# An antibody Fv against a bacterial acyl carrier protein

A glutamate flanked by two more glutamates marked this site on an acyl carrier protein from Alphaproteobacteria. Around that acidic stretch lay basic side chains and a hydrophobic patch.

Target sequence: MAIADVNDILFKLSGIAAEHFGVAGLQLRESTTAADVPGWDSIAHIQLMLRVEEEFGIRFKTVEIGGVQNVGELARRVMDHLRQ

Starting Fv: VH: EVQLQESGPSLVKPSQTLSLTCSVTGDSVSSGLWSWIRKFPGNKLEYMGYINVVGDTVYHPSLKSRISITRDTSKNQHYLQLSSVTTEDTATYYCANGPLKYWGEGTLVTVSA VL: DIVLTQSPATLSVTPGDSVSLSCRASQSVELRFHWYQQKSHESPRLLIKYATQRDSGIPSRFSGSGSGTDFTLSINSVETEDFGMYFCQQTYSQPKTFGGGTKLEIK

All structures and binding effects were computed, and none was checked by experiment. Numbering is sequential along each chain rather than following an antibody scheme. Each mutant was compared with the parent sequence, the best design up to that point.

## Around the target's E54 and K12

Light-chain K49I removed a framework lysine that sat near the like charge of target R51. Predicted binding was essentially unchanged, and the parent sequence stayed. Isoleucine only grazed R51, so relieving that repulsion apparently offered little net benefit.

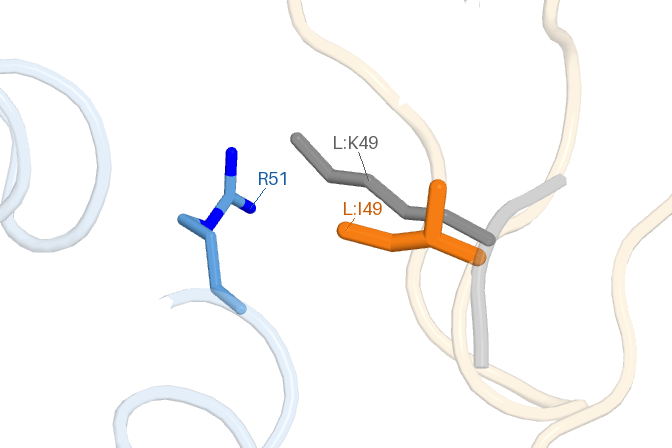
Light-chain K49I beside target R51, with the old side chain gray, the new one orange and target residues blue. In every panel, a dashed line is a polar contact in that particular model; the text counts only contacts that most of the models share.

Heavy-chain S31T altered a CDR-H1 serine whose backbone hydrogen-bonded to target K12. The mutant was predicted to bind about as tightly and was set aside. Threonine kept the bond, which needs no particular side chain.

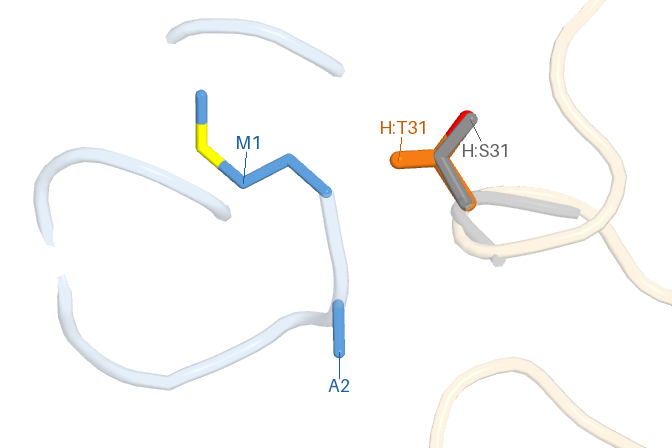
Heavy-chain S31T with target M1 and A2.

In CDR-H3, heavy-chain G98Y replaced a glycine that brushed target E54. Binding was predicted to be far weaker. Tyrosine did lie against E54, but its bulk may have crowded the interface or strained a loop that needed glycine's flexibility.

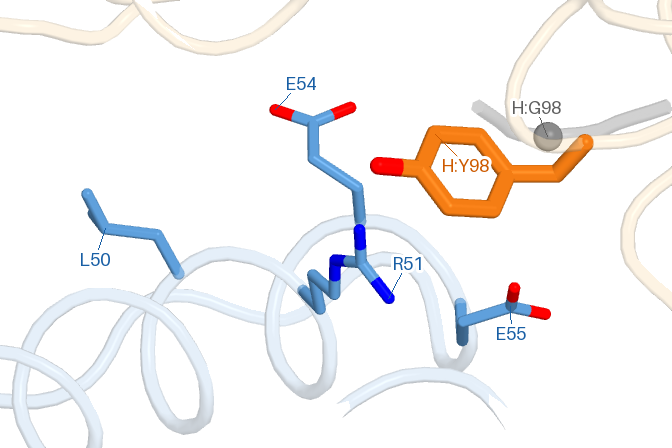
Heavy-chain G98Y with target L50, R51, E54 and E55.

Light-chain K96Y took away the CDR-L3 lysine that formed a salt bridge with target E54. This mutant was predicted to bind more weakly. Tyrosine found no lasting partner, and new heavy-chain hydrogen bonds to the target's N-terminus evidently did not compensate for the lost charge pair.

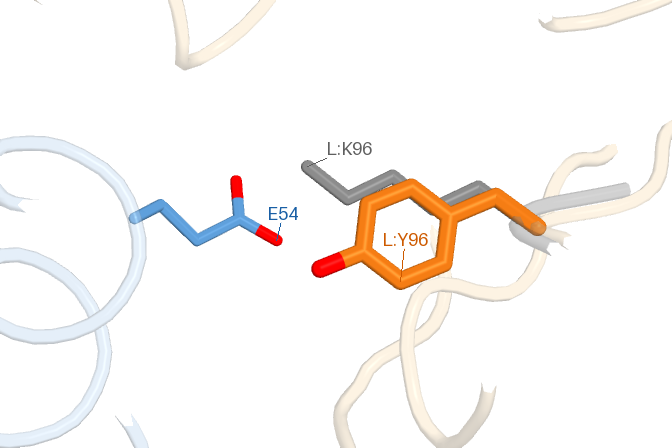
Light-chain K96Y with target E54.

Light-chain Y50L changed a CDR-L2 tyrosine that rested against target L50, R51 and E54 and hydrogen-bonded to the backbone of target L50. Predicted to bind more tightly, it became the parent sequence. Leucine still met target L50 and R51, but the hydrogen bond went, as did the light-chain K96 salt bridge in this model. Contacts did not explain the gain; perhaps a smaller residue suited the helix surface.

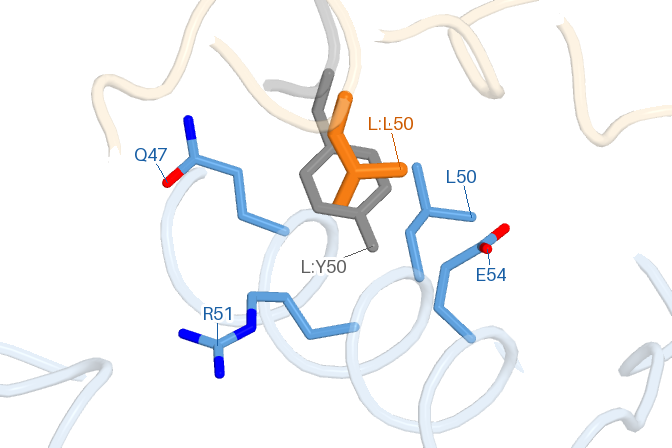
Light-chain Y50L with target Q47, L50, R51 and E54.

## The heavy-chain loops and the light-chain flank

Heavy-chain S31T returned alongside light-chain Y92V, at positions whose backbones bonded to target K12 and R59, respectively. The pair was predicted to bind more weakly. Both bonds survived, leaving the cause unclear, although the earlier neutrality of S31T cast suspicion on the valine.

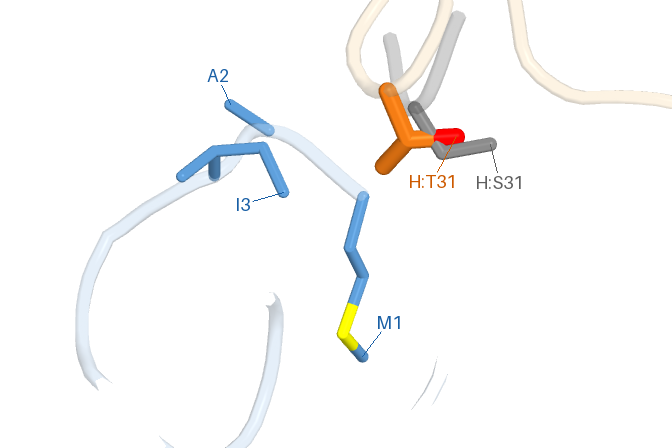
Heavy-chain S31T with target M1, A2 and I3.

Heavy-chain P99I replaced a CDR-H3 proline lying against target E55. Predicted affinity hardly moved, and the replacement was not kept. Isoleucine reached target E54 as well, but nonpolar contact with glutamates may be worth little.

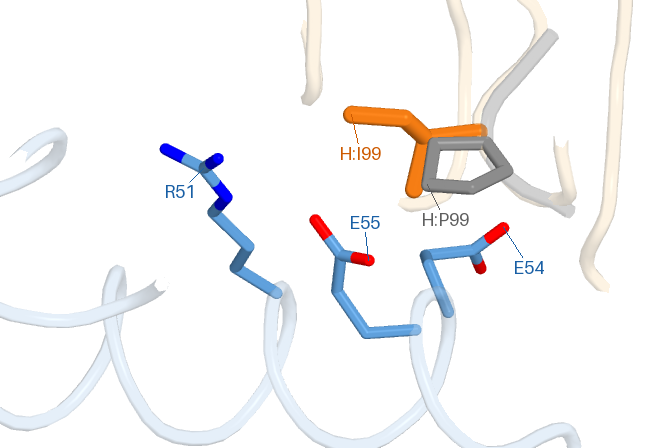
Heavy-chain P99I with target R51, E54 and E55.

Heavy-chain Y50L and D56H changed CDR-H2 residues that only skimmed target G57 and L82, respectively. With predicted binding about the same, the parent sequence stood. Histidine bonded to the backbone of target L82 and leaned on target R83, while leucine lost touch and light-chain contacts with target Q47 and E54 lapsed. Gains and losses may have cancelled.

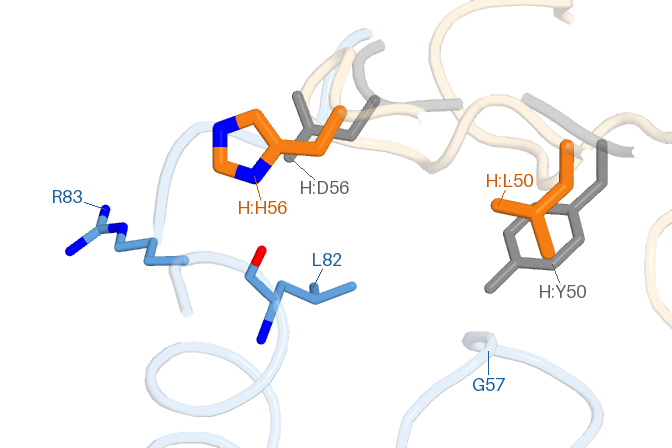
Heavy-chain D56H and Y50L with target G57, L82 and R83.

Heavy-chain S31W came with light-chain L50M and D55M. The serine had bonded to target K12, the leucine had touched target L50 and R51, and the aspartate had sat near the like charge of target E19. The mutant was predicted to bind far more weakly. Tryptophan lost the K12 bond and met target A4 and D8, light-chain M50 extended to target E54, and light-chain M55 made only glancing contact. Added bulk may have displaced the loops, but no replacement could be singled out.

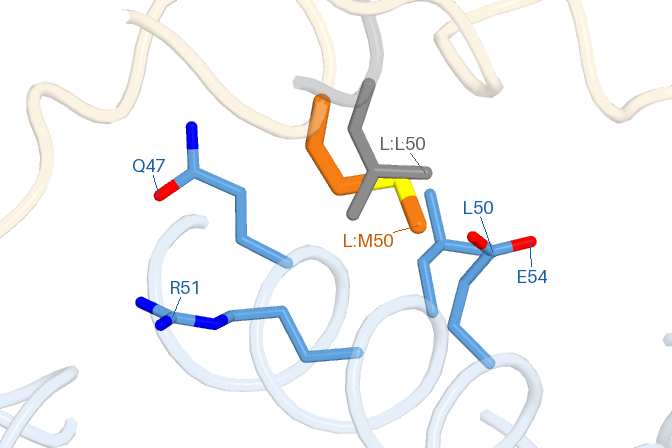
Light-chain L50M with target Q47, L50, R51 and E54.

Heavy-chain G32N and P99I were combined with light-chain Y92D. Previously, the glycine had grazed target K12, the proline had touched target E55, and the tyrosine's backbone had bonded to target R59. Tighter predicted binding made this the parent sequence. Asparagine hydrogen-bonded to K12, isoleucine spanned target E54 and E55, and aspartate added a salt bridge to R59 while keeping the backbone bond. Since P99I alone had been neutral, the polar replacements were the likelier contributors, though neither was tested alone.

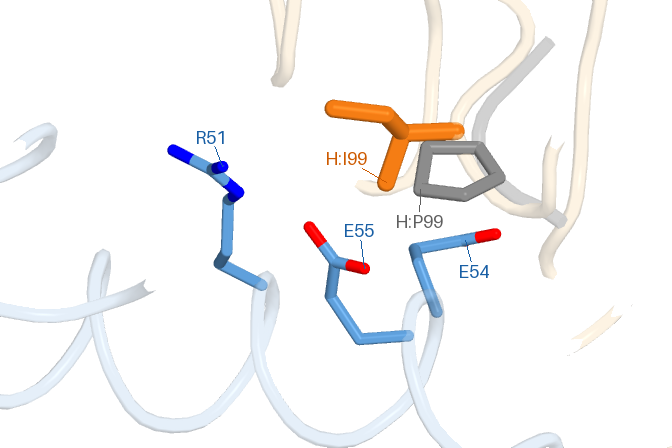
Heavy-chain P99I with target R51, E54 and E55.

## The target's Q47 helix and N-terminal side

Heavy-chain S30A removed a serine that bonded to the backbone of target M1 and A2, while light-chain L50T replaced a leucine nestled against target Q47, L50 and R51. The mutant was predicted to bind more tightly, and both replacements were carried forward. Alanine retained only its contact with A2. Threonine hydrogen-bonded to Q47 through both side chain and backbone, and neighboring light-chain T52 and Q53 gained bonds to target Q47 and H20, respectively. This polar network plausibly drove the gain, although S30A may have contributed.

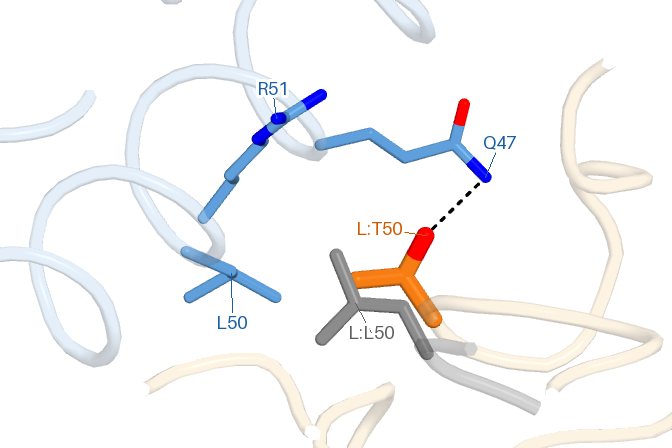
Light-chain L50T with target Q47, L50 and R51.

Heavy-chain L33K, at a leucine touching target E55 and F56, accompanied light-chain T50Y and T52H, at the threonines bonded to target Q47. Far weaker binding was predicted. Lysine formed a salt bridge with target E54, but the F56 contact and the side-chain bonds to Q47 disappeared. The new charge pair probably could not repay those losses.

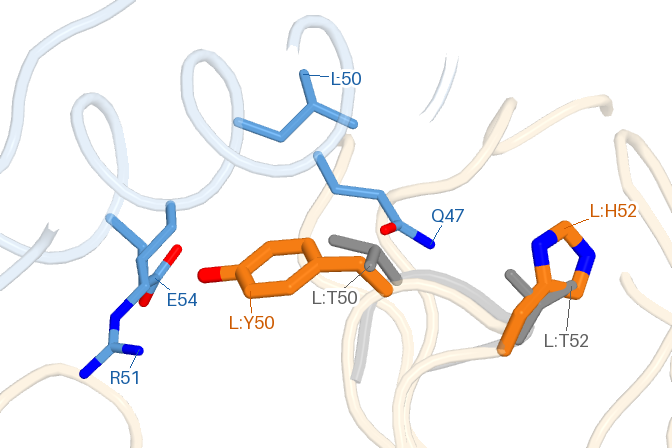
Light-chain T50Y and T52H with target Q47, L50, R51 and E54.

Heavy-chain N32D changed the asparagine bonded to target K12, and light-chain L31F enlarged a leucine that skimmed target I43, I46 and L50. Together they were predicted to weaken binding. Aspartate formed a salt bridge with K12 but also approached target E55, so repulsion may have offset the attraction. Phenylalanine only brushed target L50, and heavy-chain L33 lost its hold on target E55 and F56.

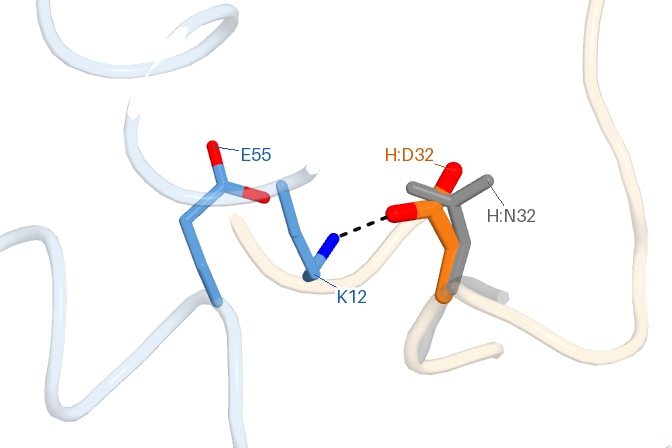
Heavy-chain N32D with target K12 and E55.

## The hydrophobic patch and surrounding charges

Heavy-chain N52Y replaced a CDR-H2 asparagine in light contact with target F56 and L82. The mutant was predicted to bind far more weakly. Tyrosine merely grazed target F56 and G57, while heavy-chain Y50 lost its hydrogen bond to the G57 backbone and heavy-chain L33 left target E55. The ring may have pushed its neighbors out of place.

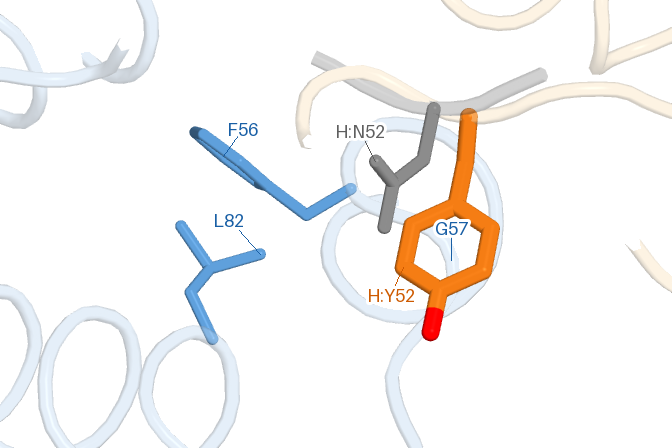
Heavy-chain N52Y with target F56, G57 and L82.

Heavy-chain V54I lengthened a valine resting on target L82. No appreciable change in binding was predicted, so valine stayed. Isoleucine made the same contact, suggesting that either branched side chain sufficed.

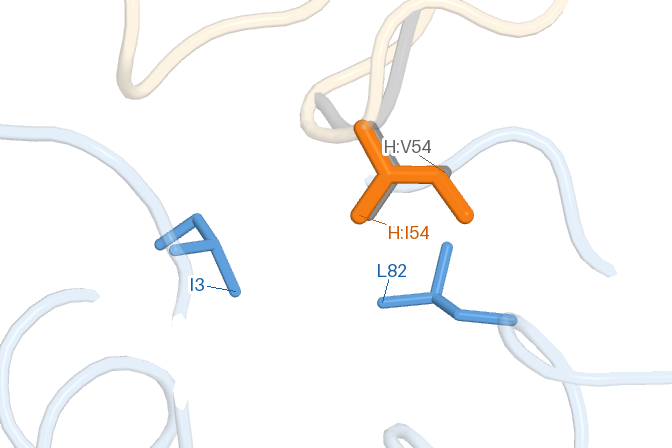
Heavy-chain V54I with target I3 and L82.

Heavy-chain S31Q and G98L were joined by light-chain K96H. The serine had bonded to target K12, the glycine had brushed target E54, and the lysine had paired with E54. Predicted affinity fell sharply. Glutamine traded K12 for target M1, leucine made only faint contacts, and histidine lost the salt bridge. This echoed the single replacements of that glycine and lysine, though each share of the loss was unknown.

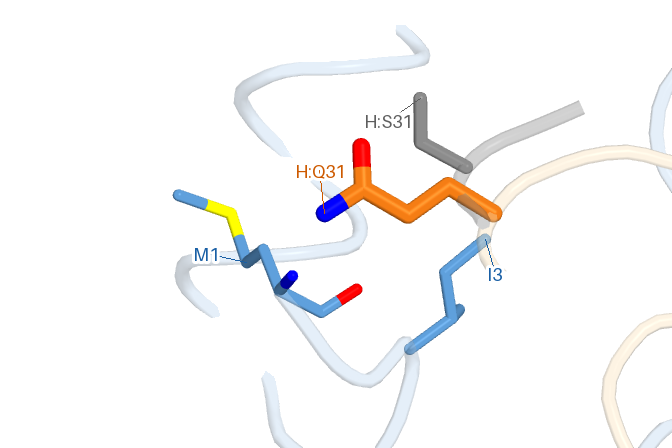
Heavy-chain S31Q with target M1 and I3.

Heavy-chain K101H removed a salt bridge to target E19. With it, light-chain R32D reversed the charge of an arginine that paired with target E53 and lay against target L50 and R59, despite R59's like charge. The mutant was predicted to bind far more weakly. The Fv adopted a different pose, with aspartate pairing with target K61 and histidine grazing target E54. Losing the original salt bridges may have released it.

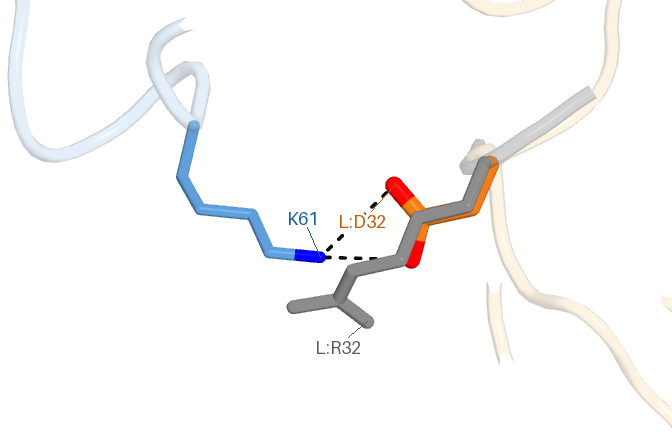
Light-chain R32D with target K61, the old binder laid onto the new pose.

## The resulting interface

The best design carried heavy-chain S30A, G32N and P99I with light-chain Y50T and Y92D. It was predicted to bind far more tightly than the starting Fv, with a confidently modelled interface.

Final Fv: VH: EVQLQESGPSLVKPSQTLSLTCSVTGDSVASNLWSWIRKFPGNKLEYMGYINVVGDTVYHPSLKSRISITRDTSKNQHYLQLSSVTTEDTATYYCANGILKYWGEGTLVTVSA VL: DIVLTQSPATLSVTPGDSVSLSCRASQSVELRFHWYQQKSHESPRLLIKTATQRDSGIPSRFSGSGSGTDFTLSINSVETEDFGMYFCQQTDSQPKTFGGGTKLEIK

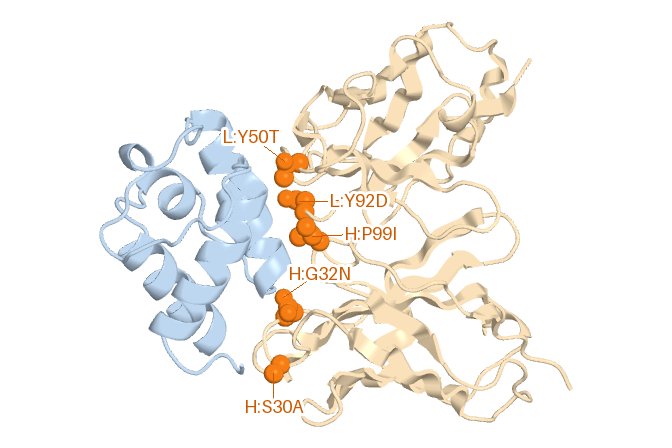
The final complex, with the target pale blue, the binder pale orange and side chains that differ from the start as orange spheres.

The predictions favored positive partners for the target's glutamates: light-chain K96 for E54 and, on evidence from a combined mutant, light-chain R32 for E53 and heavy-chain K101 for E19. Also from combined mutants, they favored aspartate at light-chain 92 for target R59, neutral asparagine at heavy-chain 32 for target K12, and small, polar threonines at light-chain 50 and 52 for target Q47.

Hydrophobic contact came from heavy-chain L33, V53 and V54 against the target's I3, F56 and L82 patch, and enlarging V54 added nothing. The predictions argued against replacing heavy-chain G98 with a large residue, placing tyrosine at heavy-chain 52 or light-chain 50, and probably putting long side chains at heavy-chain 31 or an acid near target E55.